# Reading a minibinder interface with Sporulation initiation phosphotransferase F

The target was Sporulation initiation phosphotransferase F from Nitrososphaeria, or possibly one domain of it: MSSSSDKSIIIVDDEIELADLFKEFLKKEGFNAISFTDPIMALEYFRETSGKHSLIITDMRMPDINGIDLAKNIREINNEIKIFLMTAFDAKDLKDHENFKIARIDRIIQKPIRFPDLREMINDAWKK

The starting design was a minibinder of 63 residues: MTRPEIYARLAELRPIMTELGRQVRTRLRGPDHSRDNKDAVDALLAAFFAVKDELKGLEALLQ

Structure prediction before any mutation:
């Protein structure tokens, strides 16, 4: 059983209502969680705190920088963090994206997302 | 769709998405821990994602 300090999660989703919902859910489940609606702000924060977090959950479609490109930038800083990508699209369509291989997404989460499924996916990723 | 039609649809969707988010948040913060409440949260969240997806698709057409 992992301690709560080992379960620090960054959430990136440009929709404030959803970013807050995920943060509230994860905190109620005992995770440390911080959310961002601006992926550029999330990346700047990560550059200063990369060793303090074990998982990033990002949406695919965001203004300025999409979730795959965000993940690519994260990989330039930290090659070990787990990255989940939430998408409405088929995972096969994402694999054709220019930066998909470099992003090394650990899990693609198909929308709609159920909160119990999210908790299970997180716990599974950390059991490795 | 024309640009005026896109704007009209966005104007319809944004309040719906906001209300769905409010309902999910209210249930998450409330005292009800029953299976029925958890099922309601799941259904509301699925509806939230469907509305968000349509809204994002429309926004992409404006770019």
């Amino acid at each position: 059983m992992s301690s709560s300090s080992d379960k620090s999660i960054i959430i990136v989703d440009d929709e404030i209502e959803l970013a807050d919902l995920f943060k509230e859910f994860l905190k109620k489940e005992g995770f440390n969680a911080i959310s961002f609606t601006d992926p550029i702000m999330a990346l700047e924060y990560f550059r200063e705190t990369s060793g303090k977090h074990s998982l990033i959950i990002t949406d695919m479609r965001m203004p300025d920088i999409n979730g795959i490109d965000l993940a690519k930038n994260i990989r330039e800083i930290n090659n070990e963090i787990k990255i989940f990508l939430m998408t409405a699209f088929d995972a096969k369509d994402l694999k054709d994206h220019e930066n998909f291989k470099i992003a090394r997404i650990d899990r693609i989460i198909q929308k709609p997302i159920r909160f119990p499924d999210l908790r299970e996916m997180i716990n599974d990723a950390w059991k490795k | 769709m024309t640009r005026p039609e896109i704007y009209a649809r966005l104007a319809e969707l944004r309040p719906i998405m906001t209300e769905l988010g409010r309902q999910v948040r209210t249930r998450l913060r409330g005292p009800d821990h029953s299976r029925d409440n958890k099922d309601a949260v799941d259904a509301l969240l699925a509806a939230f994602f469907a509305v968000k997806d349509e809204l994002k698709g429309l926004e992409a057409l404006l770019q």

The site on the target had a nonpolar patch formed by the helical residues L18, L21, F22, F25 and F115, together with P112 and I113 in a loop. Alongside lay the target's acidic D13, D14, E15, E17, E24 and D59, and its basic K28, R61, K111 and R114. The binder faced this surface with two helices.

All structures and binding effects described here were predicted by computation, and none was measured in an experiment. Each step made one mutation in the reference, meaning the best design up to that point, and compared the variant with it.

## Step 1: F49S

F49S, in binder helix 2, was predicted to weaken binding greatly. The phenylalanine had rested against target L18, F22, K111, P112 and I113, whereas the serine variant could not be placed on the target reliably. A small polar side chain probably left too much of this surface uncovered. The starting design remained the reference.

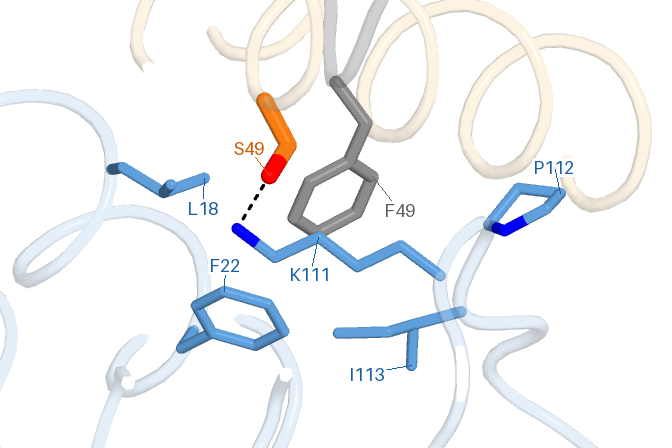
F49S is shown with target L18, F22, K111, P112 and I113, with the old side chain in gray, the new one in orange and target residues in blue. Dashes in these pictures mark polar contacts in a single prediction; some don't hold up in repeat predictions, and the text doesn't count them.

## Step 2: V41D

With V41D in helix 2, the design was expected to be a much weaker binder. Valine had lain against target F115, and the variant yielded no dependable model of the complex. The likely problem was the cost of pulling a charged group out of water to sit beside a nonpolar ring. Valine stayed.

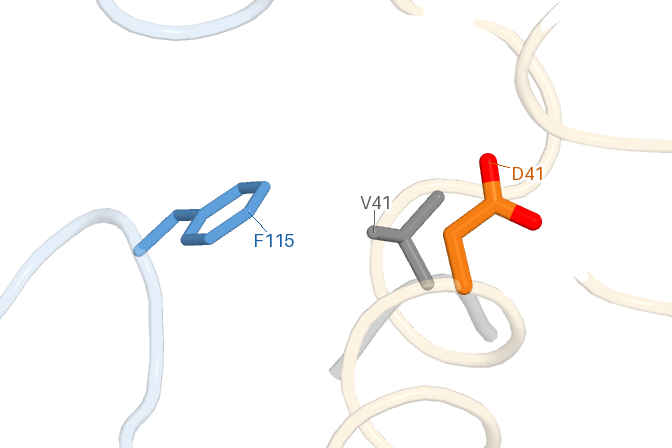
V41D is shown beside target F115.

## Step 3: D53A

D53A, also in helix 2, left predicted binding about the same. The aspartate had only grazed target A88, and alanine made no persistent contact, suggesting that this side chain contributed little in the starting design. The mutation was not carried forward.

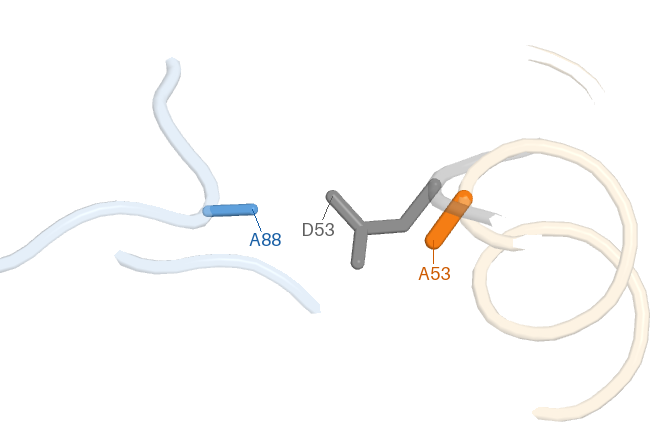
D53A is shown with target A88.

## Step 4: F49I

F49I was predicted to weaken binding sharply. As with serine, no trustworthy bound arrangement emerged. Isoleucine is nonpolar, so the result suggested that the ring's size and flat shape also mattered for spanning target L18, F22 and the loop from K111 to I113. The reference kept F49.

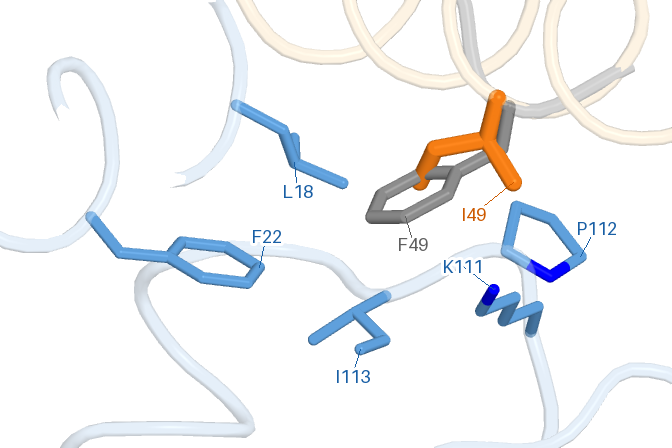
The F49I variant is laid onto the earlier design's pose, with target L18, F22, K111, P112 and I113.

## Step 5: F48M

The helix 2 mutation F48M gave a design expected to be a much stronger binder. Phenylalanine had touched target E15, E17 and L18, and methionine exchanged the E15 contact for one with L21. Its flexible chain may have fitted the two leucines better while leaving more room around the acidic loop.

Elsewhere, binder R14 and K52 gained salt bridges to target E15 and D14, respectively. Binder M17 reached target E17, while binder R25 lost contact with target L21. The benefit may therefore have been spread across several side chains. This variant became the reference.

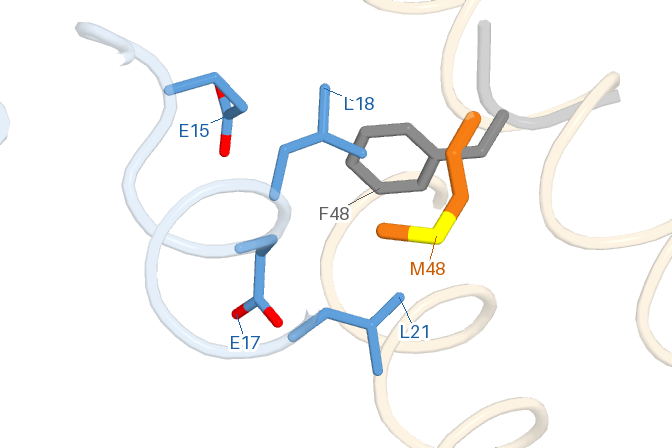
F48M is shown among target E15, E17, L18 and L21.

## Step 6: R25P

R25P, in helix 1, was predicted to weaken binding severely. Arginine had formed a salt bridge with target E17 and leaned on E24. Proline touched only target L21, and binder V41 lost its contact with target F115. Besides removing the charge, proline lacks the backbone NH used in helical hydrogen bonds, so it may have distorted the helix. R25 was retained.

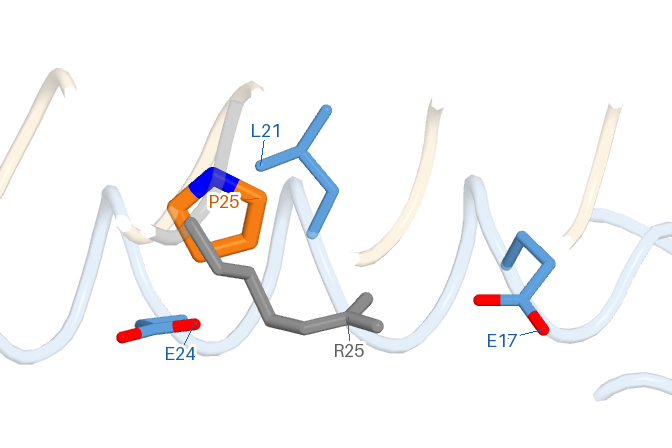
R25P is shown with target E17, L21 and E24.

## Step 7: M17N

The M17N variant, altered in helix 1, was expected to be a weaker binder. Methionine had lain along target E15 and E17, which the shorter asparagine scarcely reached. Glutamates have nonpolar carbons beneath their charged tips, and lost packing against these could explain the result. Binder R25 regained contact with target L21, but the variant was set aside.

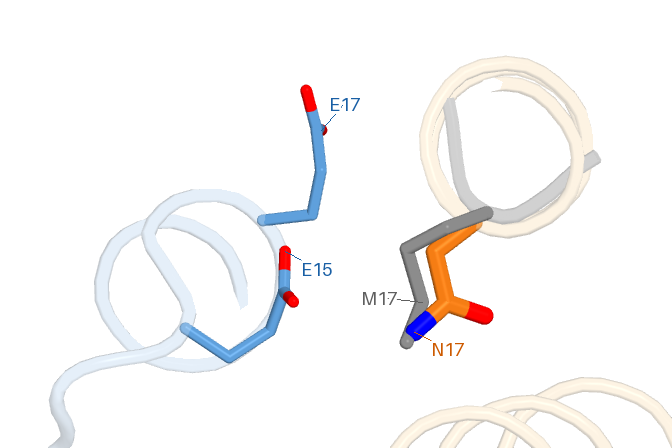
M17N is shown beside target E15 and E17.

## Step 8: G57Q

G57Q, in helix 2, made no appreciable difference to predicted binding. Glycine and glutamine both merely brushed target R61, so the added side chain apparently found nothing useful to hold. The reference was unchanged.

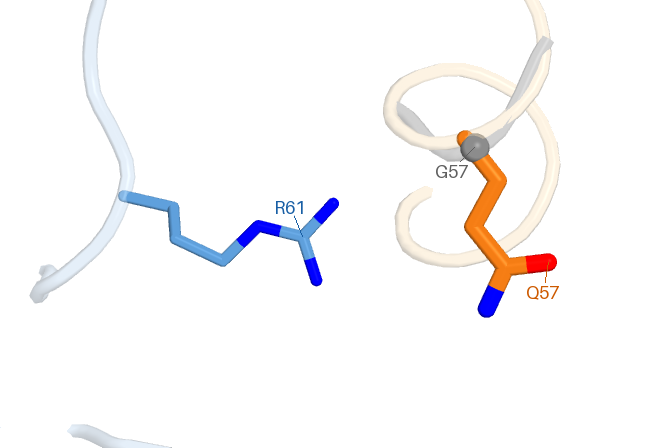
G57Q is shown with target R61.

## Step 9: M17R

M17R was predicted to weaken binding by a large margin. Arginine kept the contacts with target E15 and E17 and added a salt bridge to E15, but binder R14 lost its own bridge to that residue. Binder R25 also shifted its packing from target E24 to L21, while binder R29 settled against target E24.

The two arginines at binder positions 14 and 17 may have competed for one partner, although the contacts did not fully explain so large a loss. Together with M17N, this suggested a preference for a long, nonpolar side chain. Methionine stayed.

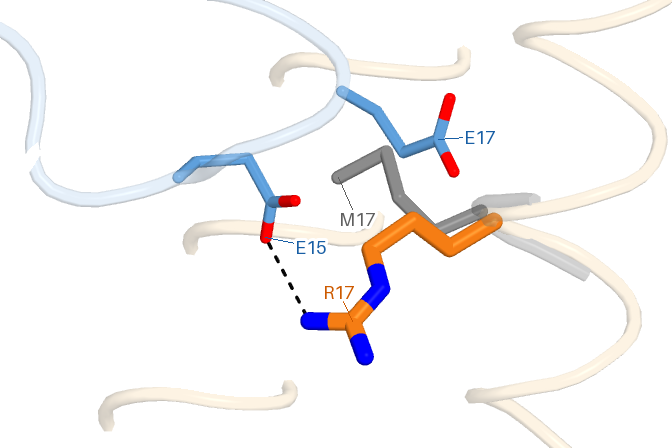
M17R is shown beside target E15 and E17.

## Step 10: F49I

F49I, now made in the reference containing M48, again gave a design expected to be a weaker binder. Isoleucine reached target L18, K111 and I113 but missed F22 and P112, and binder A46 also lost target P112. The setback was smaller than in step 4, suggesting that the cost of a mutation depended on its neighbours. F49 was kept.

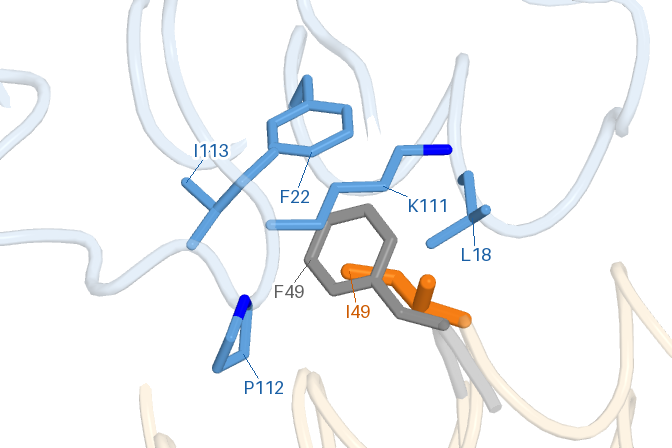
F49I is shown among target L18, F22, K111, P112 and I113.

## Step 11: L45E

Introducing L45E into helix 2 was predicted to weaken binding greatly. Glutamate still touched target F115, as leucine had, but binder V41 lost its hold on that ring, while binder R25 picked up target L21. As with V41D, a charge on the nonpolar patch was the probable cause. The reference kept leucine.

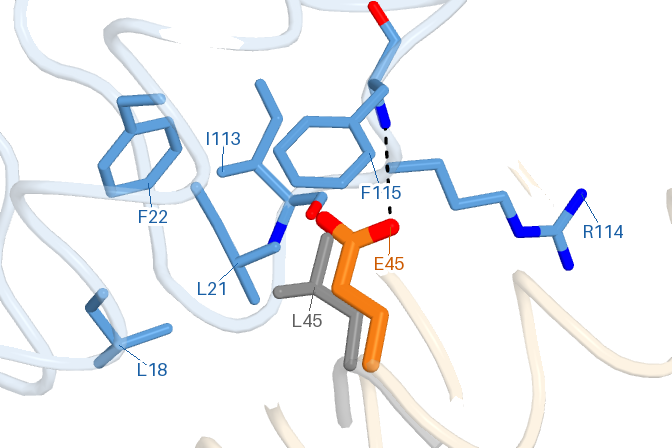
L45E is shown with target L18, L21, F22, I113, R114 and F115.

## Step 12: T18R

After T18R in helix 1, predicted binding was essentially unchanged. Threonine had hardly met target E17, whereas arginine lay against it, though without forming a salt bridge. Binder R14 meanwhile lost its bridge to target E15, possibly cancelling any gain. The mutation was not adopted.

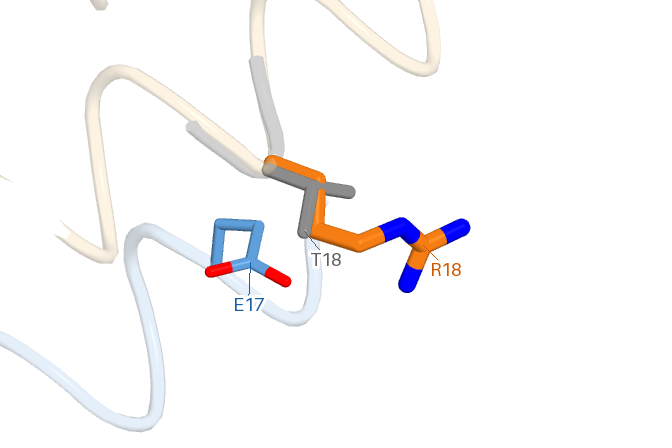
T18R is shown beside target E17.

## Step 13: D42L

The D42L variant, changed in helix 2, was expected to bind about as well as the reference. Leucine gave up the aspartate's salt bridge to target R114 but still touched that residue and also reached P112. Binder D39 took over the bridge, which may have compensated, and binder F49 lost contact with target I113. D42 stayed.

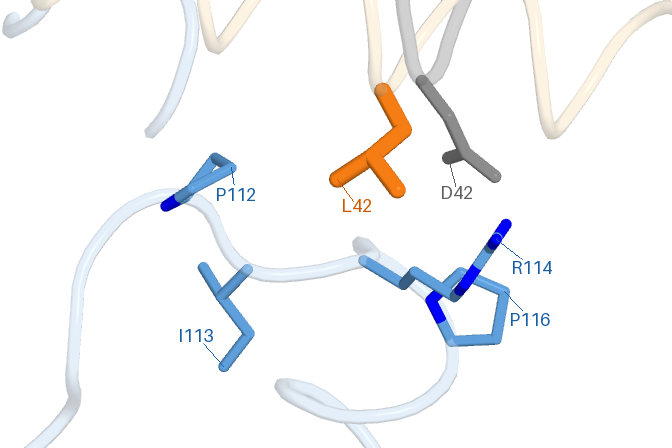
D42L is shown with target P112, I113, R114 and P116.

## Step 14: V24A

V24A, in helix 1, was predicted to strengthen binding. Alanine touched target L21 just as valine had, and the differences appeared elsewhere. Binder L28 moved from target F115 to E24 and F25, and binder D42 gained a hydrogen bond to the backbone of target F115. The smaller side chain may have let the helices settle more comfortably on the site. This variant, carrying both F48M and V24A, became the reference.

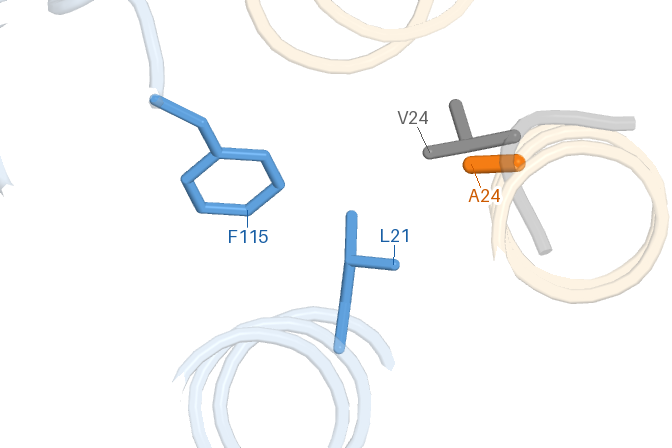
V24A is shown with target L21 and F115.

## Step 15: T18R

Repeating T18R in the new reference left predicted binding about level. Arginine again turned a glancing contact with target E17 into a fuller one, this time with no loss elsewhere. That suggested the extra contact was simply worth little, here and in step 12. Threonine was retained.

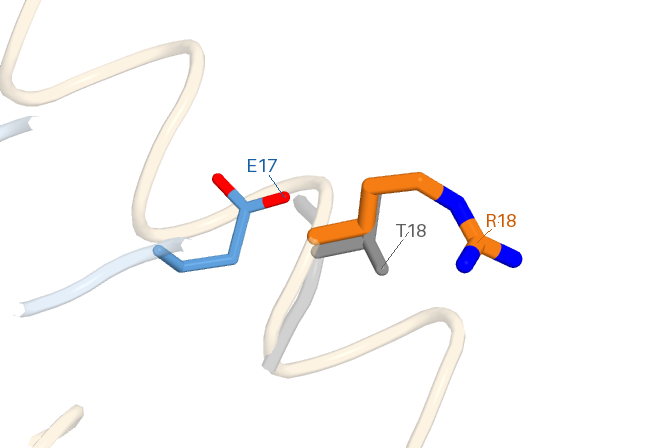
T18R is shown with target E17.

## Step 16: V41I

V41I was predicted neither to strengthen nor to weaken binding appreciably. Both side chains rested on target F115. Set beside V41D, this suggested that nonpolar character mattered more here than a small change in size. The reference kept valine.

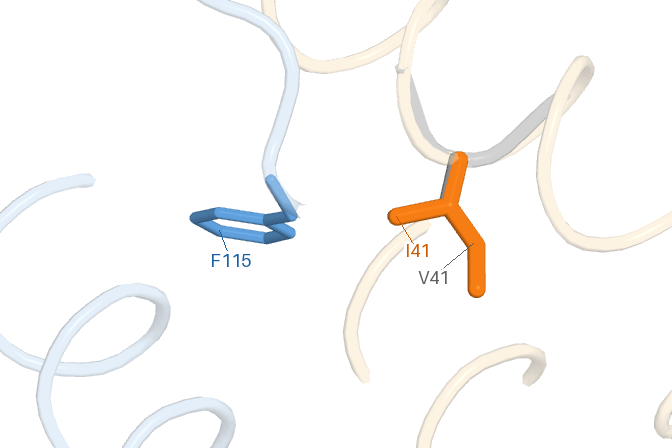
V41I is shown beside target F115.

## The resulting design and what the target favored

The best design overall carried V24A and F48M. Its interface was modelled with confidence, and it was expected to be a much stronger binder than the start.

Its sequence was: MTRPEIYARLAELRPIMTELGRQARTRLRGPDHSRDNKDAVDALLAAMFAVKDELKGLEALLQ

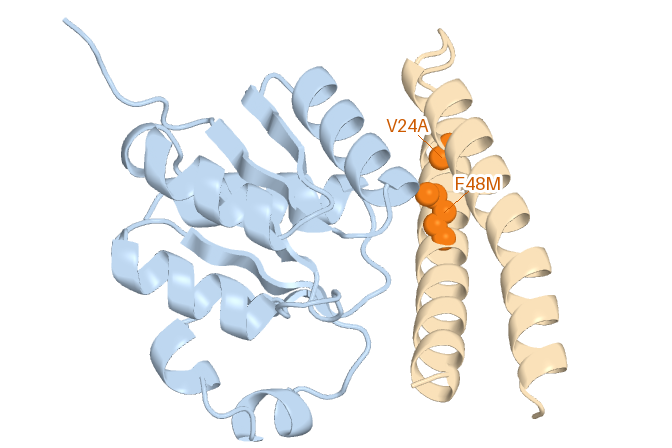
The whole final complex is shown with the target in pale blue, the binder in pale orange and the side chains that differ from the start as orange spheres.

The predictions favored a nonpolar face on binder helix 2. It had an aromatic F49 spanning target L18, F22 and the K111 to I113 loop, a flexible M48 against target L18 and L21, and leucine at 45 with valine or isoleucine at 41 against target F115. On helix 1, they favored a small alanine at 24 opposite target L21, and methionine at 17 along target E15 and E17.

Around this core, the final model paired binder R25 with target E17, binder R29 with target E24, binder K52 with target D13, D14 and D59, and binder K56 with target D14. Of these basic residues only R25 was mutated, and only to proline, so the value of each charge remained an inference. Binder D53 also paired with target R61 in that model, although replacing it in the starting design had made little difference. Binder positions 18, 42 and 57 tolerated the substitutions tried.

The predictions argued against acidic residues at binder positions 41 and 45, smaller side chains at 49, proline at 25, and polar or charged replacements at 17. They favored well-fitted nonpolar side chains on the target's nonpolar patch, with complementary charges kept around it.